Side-chain changes in a minibinder for a phosphotransferase

The target was a phosphotransferase from Cohnella cholangitidis.

Target sequence: MDSAHPLCTADRVKSFCTAPPAEFIEVAEELRSIGGAIQGFRALLDTFRTLPHQLIHGDINHSNSLVSGADSNRLAAILDFEFCTWDLRVMEIAVMISGFLNGNDVMAKIELFLRGAGEQLSLDRAEIEAIPSLVRLRNLDVFLHFLGRYWDGVDDLSVLLEQTRSVHEGLSELKRVEERLSELSFRYLMP

Starting binder sequence: SSLEELMEEYEELEENLMGIMEKLMEKMDEYIEVDRNSDGGDEDDKKELEELMVMIMALEFRIMMVQYRMHDVMMQIMEALQ

In silico complex, binder last:
Amino acid sequence: MDSAHPLCTADRVKSFCTAPPAEFIEVAEELRSIGGAIQGFRALLDTFRTLPHQLIHGDINHSNSLVSGADSNRLAAILDFEFCTWDLRVMEIAVMISGFLNGNDVMAKIELFLRGAGEQLSLDRAEIEAIPSLVRLRNLDVFLHFLGRYWDGVDDLSVLLEQTRSVHEGLSELKRVEERLSELSFRYLMP
Amino acid sequence: SSLEELMEEYEELEENLMGIMEKLMEKMDEYIEVDRNSDGGDEDDKKELEELMVMIMALEFRIMMVQYRMHDVMMQIMEALQ
Repeated sequence: MDSAHPLCTADRVKSFCTAPPAEFIEVAEELRSIGGAIQGFRALLDTFRTLPHQLIHGDINHSNSLVSGADSNRLAAILDFEFCTWDLRVMEIAVMISGFLNGNDVMAKIELFLRGAGEQLSLDRAEIEAIPSLVRLRNLDVFLHFLGRYWDGVDDLSVLLEQTRSVHEGLSELKRVEERLSELSFRYLMP
Repeated sequence: SSLEELMEEYEELEENLMGIMEKLMEKMDEYIEVDRNSDGGDEDDKKELEELMVMIMALEFRIMMVQYRMHDVMMQIMEALQ
């Protein structure tokens, strides 16, 4: 069963997050929050489909319809694979910023990073506007990656529980800091 | 010519890359020195190490961006030579 099945990816993820198995009771609230974030991001992605093509390097009409049923590509199926390949340079920033969310001194690290990254580089306004959403996407991608690994029998329950808590913590921190993150991104990455 | 402009841009990117890599090596040396002199429990040393790591990450990001542009320019050079 190598072909992607939409019911196996999108509906299964939604059901898992809203009505998790009993062994996930200790992270039920975290899962509900993550599930809501996934659904909210899908609505945002639909909005991105109406934006000028300069924000998305692939054509929206050529979205990748391939869904891997047995591996870690479930994020691509849920969020449209074209978005995951959106401009590598801004996604690299989002990945690095997402790494600060679970630590100490989050805003100080973000500002120090953005200042250094922007010394001889500037991004387009559309790229900068996307940074908070891409940081959110990175966190959701981490969750979906480990959910897929758990479903494939690669990881034990304890790994997915730990990642669920970590991703929820990161998303919560992002929510607290995203306005300031956007302000600093414009300050240091806009020419 | 377009090919001539691309080759000049590639050379400028190489010079930029070397400059950033030199800064990266300097920051890595600073990190190593602070780490070696740290007694492990000093909060000021821990904060300095974290700040140096963030600066290193910013330089690594800049290196990636230059390398992506160099790749793009090289592909255009190869197309122009066909």

Every structure and binding outcome described here was computed rather than measured.

Engagement of the target by the V54I+M55Y+A58S variant was predicted to wane relative to the starting design, the first reference. On the binder's second helix, I54 kept valine's contacts with target F100, K109, L112 and F113, while S58 added target A117 to alanine's contacts with F113 and G116. Y55 left target L112 for G116 and a hydrogen bond to E119, and binder K47 lost its salt bridge to target D105. The new contacts apparently did not offset the losses, but no single substitution could be blamed.

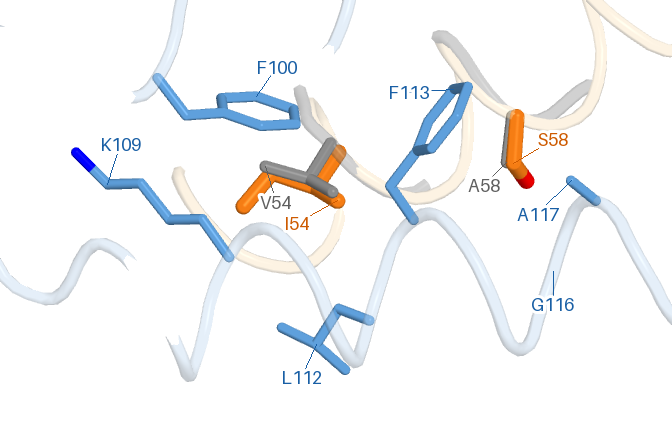
V54I and A58S are shown with target F100, K109, L112, F113, G116 and A117, with old side chains gray, new ones orange and target residues blue. These views use one predicted model apiece and draw its polar contacts as dashes; the discussion ignores those that don't recur across predictions.

Against the target, F61L made for a worse predicted binder. The phenylalanine ring, on the second helix, had touched target E92, I93, M96, F113, A117 and L121, whereas leucine reached only I93, M96 and F113. Despite small gains elsewhere, the smaller side chain probably underfilled this largely hydrophobic patch.

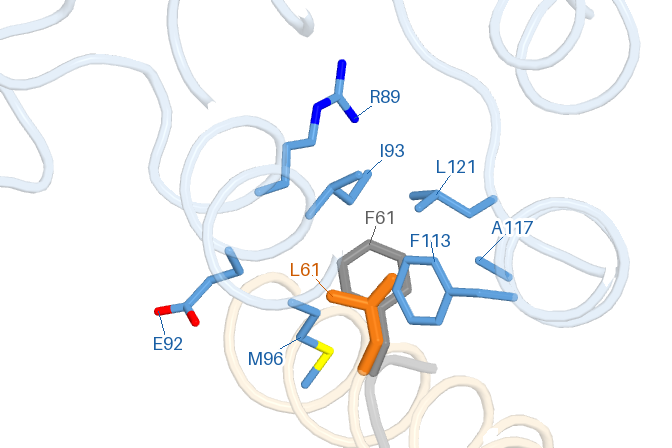
F61L is shown with target R89, E92, I93, M96, F113, A117 and L121.

Binding was modelled for R62M, which hurt it greatly. Binder R62 had rested against target A117 and formed a salt bridge with E119. With methionine, the complex could not be placed with confidence, so no new contacts could be read. Losing a polar partner for E119 was one plausible cause.

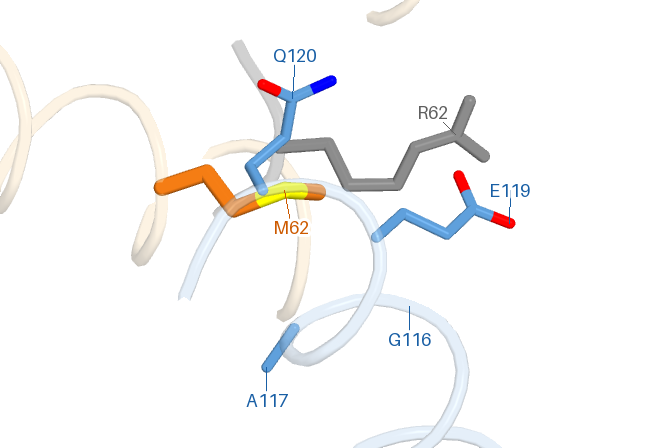
R62M is shown with target G116, A117, E119 and Q120.

N16Q+E51K+M55L made the binder bind worse in the prediction. On the first helix, N16 had only grazed target Q120, and Q16 made no lasting contact. K51 and L55 both still lay against target L112, but binder F61 lost target F113. That loss may have mattered, although it could not be traced to one substitution.

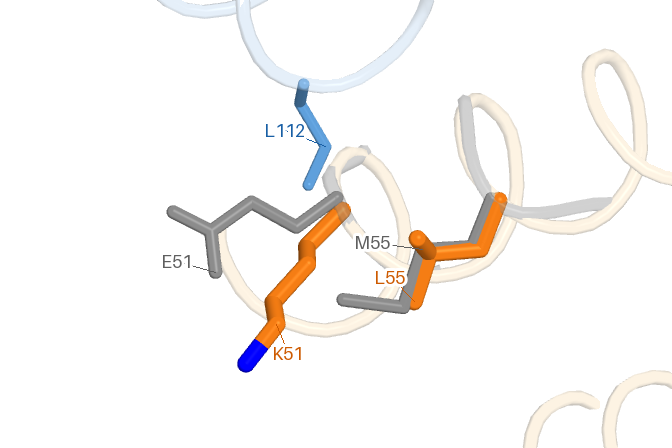
E51K and M55L are shown with target L112.

The R62Q variant looked like a far better binder than the reference in the model. In place of arginine's A117 contact and E119 salt bridge, glutamine hydrogen-bonded to target E119 and the backbone of G116, and sat against G116 and Q120. Binder N16 and I20 also engaged target Q120, though binder M57 lost F113 and F61 lost M96. Together with the methionine result, this suggested that the site favored a compact hydrogen-bonding group and did not need a positive charge. R62Q was carried forward as the new reference.

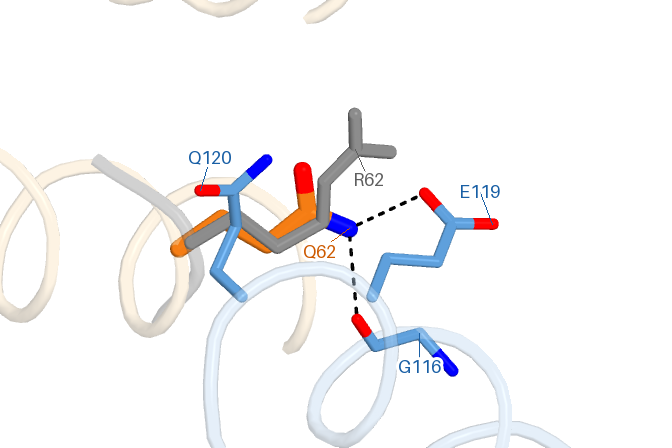
R62Q is shown with target G116, E119 and Q120, the old binder overlaid on the new pose.

E51A+V54A+M55S left the predicted hold on the target looser than the reference's. Binder V54 had nestled among target F100, K109, L112 and F113, with M55 against L112 and E51 just brushing it. None of the smaller replacements kept a steady contact, and the binder adopted a different pose. Trimming these neighbors together probably removed too much nonpolar surface.

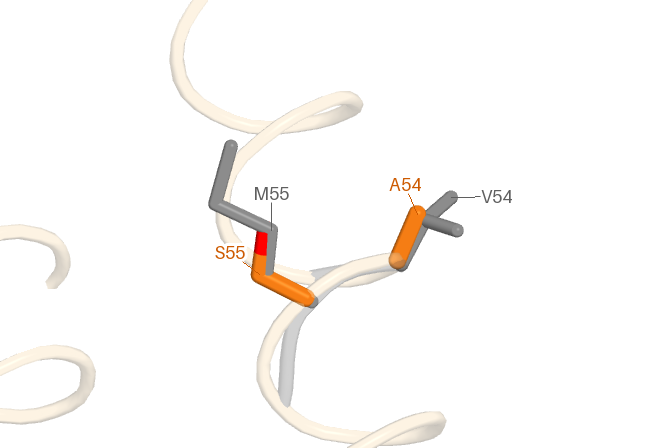
V54A and M55S are shown with the old binder overlaid on the new pose and no target residue near enough to draw.

Engagement by the N16S+A58V+V66T variant was predicted to fall sharply. S16 lost asparagine's hydrogen bond to target Q120, while T66 formed one where valine had simply touched that residue. V58 stayed against target F113 and G116, but binder I20, V54 and M55 lost Q120, F113 and L112, respectively. A branched side chain facing a glycine may have held the helices apart, though this substitution was not tested alone.

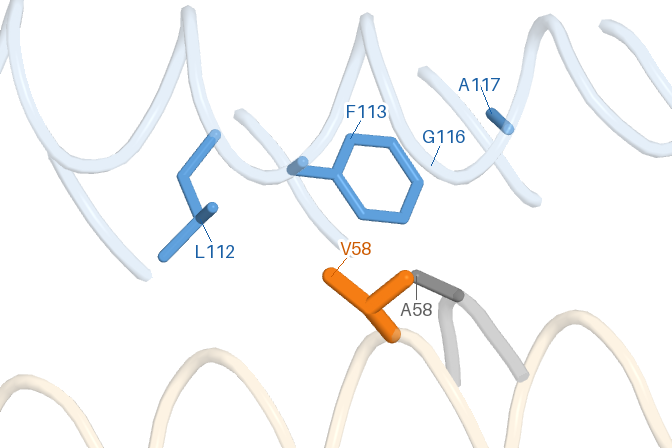
A58V is shown with target L112, F113, G116 and A117.

Against the target, K23R made for an essentially unchanged binder in the prediction. Lysine, on the first helix, had made no stable contact, whereas arginine formed a salt bridge with target E119. Exposed ion pairs compete with water and often add little, which may explain the result. The substitution was not kept.

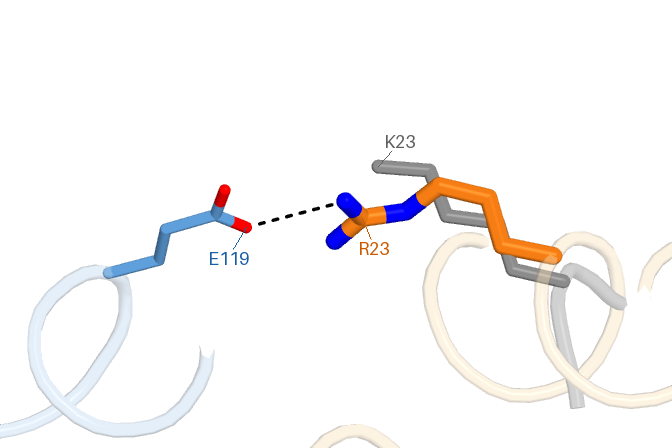
K23R is shown with target E119.

Binding was computed for M55W+A58Q+M64G, which weakened it greatly. W55 remained on target L112, and Q58 kept F113 and G116 while hydrogen-bonding to the L112 backbone. G64 gave up methionine's contact with target E92. Binder Q62 exchanged its hydrogen bond to target E119 for one to Q120, while binder I20 lost Q120 and V54 lost F113. Crowding at position 58 and a helix-destabilizing glycine were both possible causes.

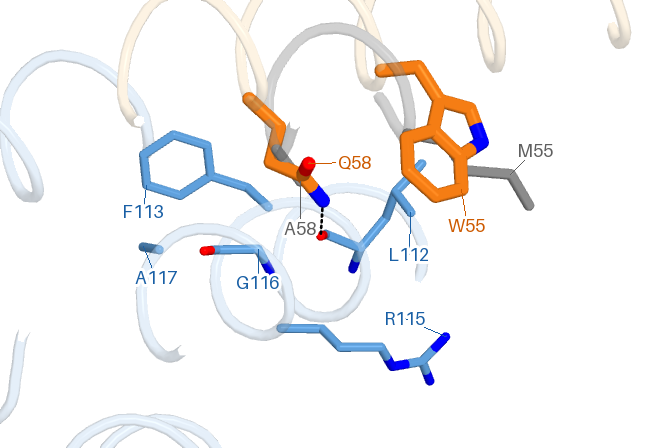
A58Q and M55W are shown with target L112, F113, R115, G116 and A117.

With E60L+Q62H+Y68I, the binder was expected to bind far worse. The pose changed, and L60 met target F113 and G116 where glutamate had made no steady contact. H62 kept none of glutamine's interactions with target G116, E119 and Q120, and position 68 made no lasting contact before or after. Histidine may have been unable to reproduce the amide's geometry, or the new leucine may have favored another face of the helix.

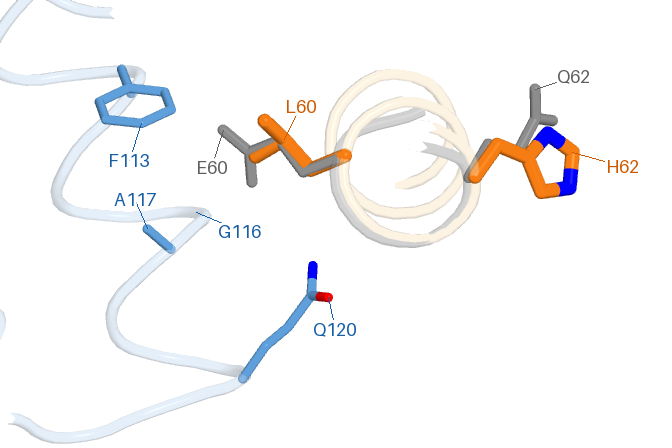
E60L and Q62H are shown with target F113, G116, A117 and Q120, the old binder overlaid on the new pose.

The E51D+E60D+Q67F variant looked like a far worse predicted binder than the reference. D51 lay against target L112, which glutamate had only skimmed, and binder positions 60 and 67 had no steady target contact in either design. The contacts did not explain the drop.

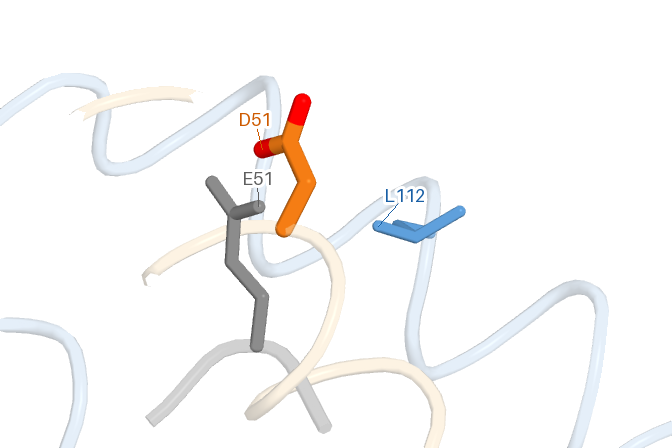
E51D is shown with target L112.

I20V+V54A+R69N left the modelled hold on the target much looser. In a changed pose, V20 lost target Q120 and A54 lost F100, K109, L112 and F113, while position 69 had no steady contact before or after. Both variants containing V54A had thus changed pose, suggesting that valine helped seat the helix, although neither isolated it.

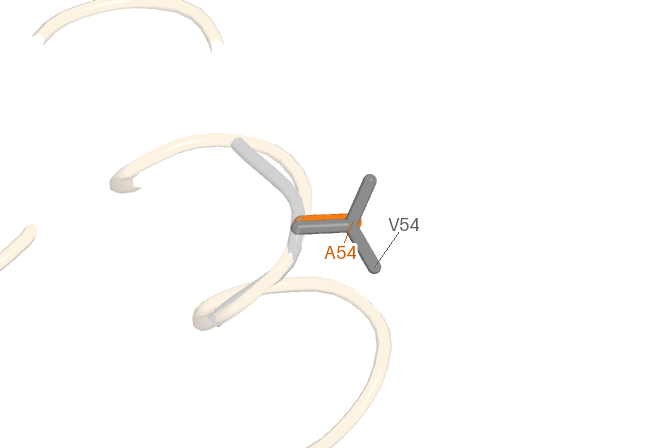
V54A is shown with the old binder overlaid on the new pose and no target residue close enough to draw.

Engagement by the M53T+A58Y+R69H variant waned in the prediction. The binder sat differently, and Y58 lost alanine's contacts with target F113 and G116. T53 newly grazed target R115, and H69, like the arginine, made no stable contact. Tyrosine was probably too large for the space opposite G116.

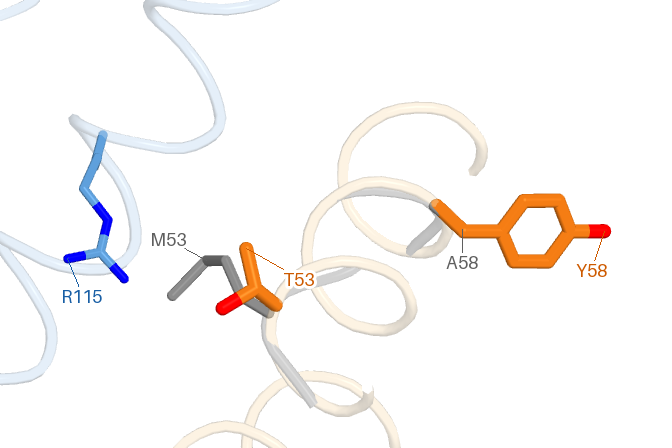
A58Y and M53T are shown with target R115, the old binder overlaid on the new pose.

Against the target, M7Q+M28Q+E50D made for a better predicted binder. Positions 7 and 28, on the first helix, made no steady target contact as either methionine or glutamine. On the second helix, D50 kept glutamate's packing and salt bridge with target K109 but no longer lay close to the negatively charged D105. The shorter side chain may have relieved repulsion, though the glutamines could have contributed indirectly. All three substitutions joined R62Q in the new reference.

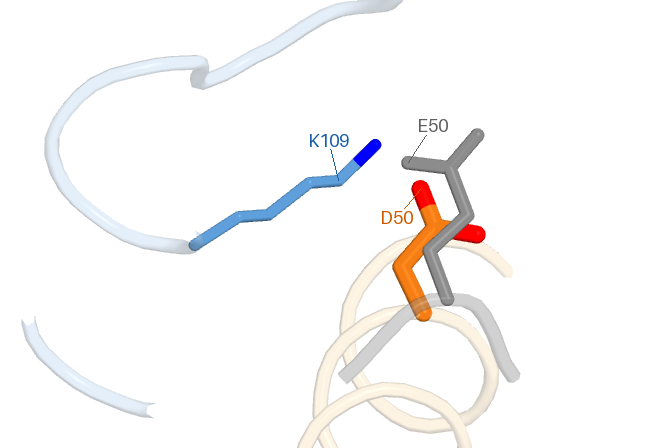
E50D is shown with target K109.

Binding was modelled for V54E+M57F+R69T, which harmed it severely. The pose changed, and E54 lost valine's contacts with target F100, K109, L112 and F113. F57 lay against target G116, E119 and Q120, where methionine had touched M96 and F100, and position 69 still made no steady contact. The cost of burying a charge in a mostly hydrophobic site was a likely contributor, and the reference was kept.

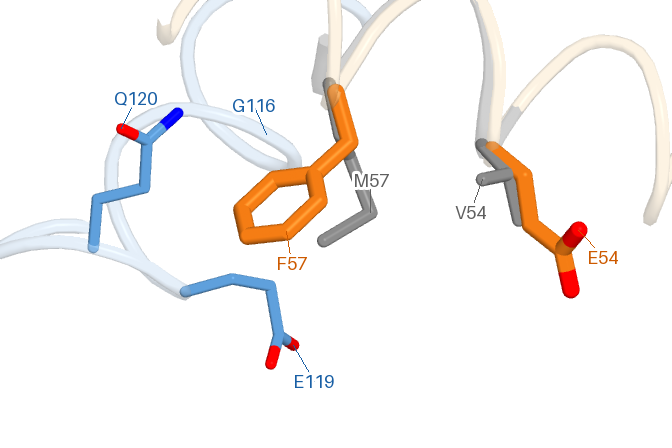
M57F and V54E are shown with target G116, E119 and Q120, the old binder overlaid on the new pose.

The best design overall carried M7Q+M28Q+E50D+R62Q. It had a confidently modelled interface and was predicted to bind far better than the starting design.

Final binder sequence: SSLEELQEEYEELEENLMGIMEKLMEKQDEYIEVDRNSDGGDEDDKKELDELMVMIMALEFQIMMVQYRMHDVMMQIMEALQ

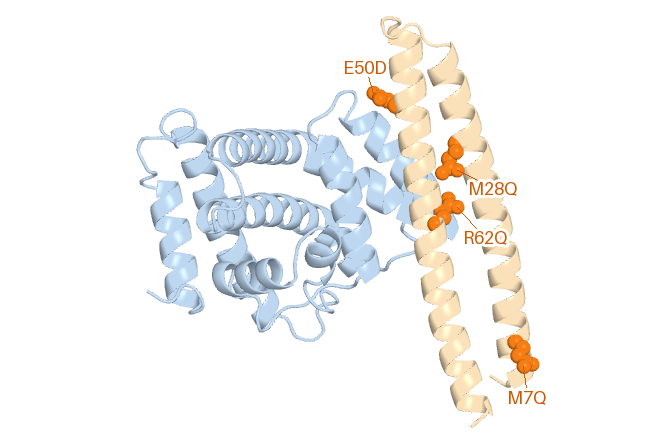
The final complex is shown with the target pale blue, the binder pale orange and the side chains that differ from the start as orange spheres.

The predictions favored a binder whose second helix laid nonpolar side chains along the target: valine at 54 against F100, K109, L112 and F113, methionines at 55 and 57 against L112 and M96/F100, a small alanine at 58 facing G116, and an aromatic ring at 61 reaching I93, F113, A117 and L121. Binder M64, M65 and Y68 extended this surface toward target E92, R89 and L88. Among polar residues, the clearest preference was glutamine at 62, hydrogen-bonded to target G116 and E119, with binder N16, I20 and V66 gathered around target Q120. A short acidic residue at 50 appeared to suit target K109 while avoiding D105.

The predictions argued against leucine at 61 and methionine at 62, and gave no reward for an extra salt bridge from position 23. On weaker evidence from combined substitutions, they also disfavored shrinking or charging position 54, enlarging position 58 and placing histidine at 62.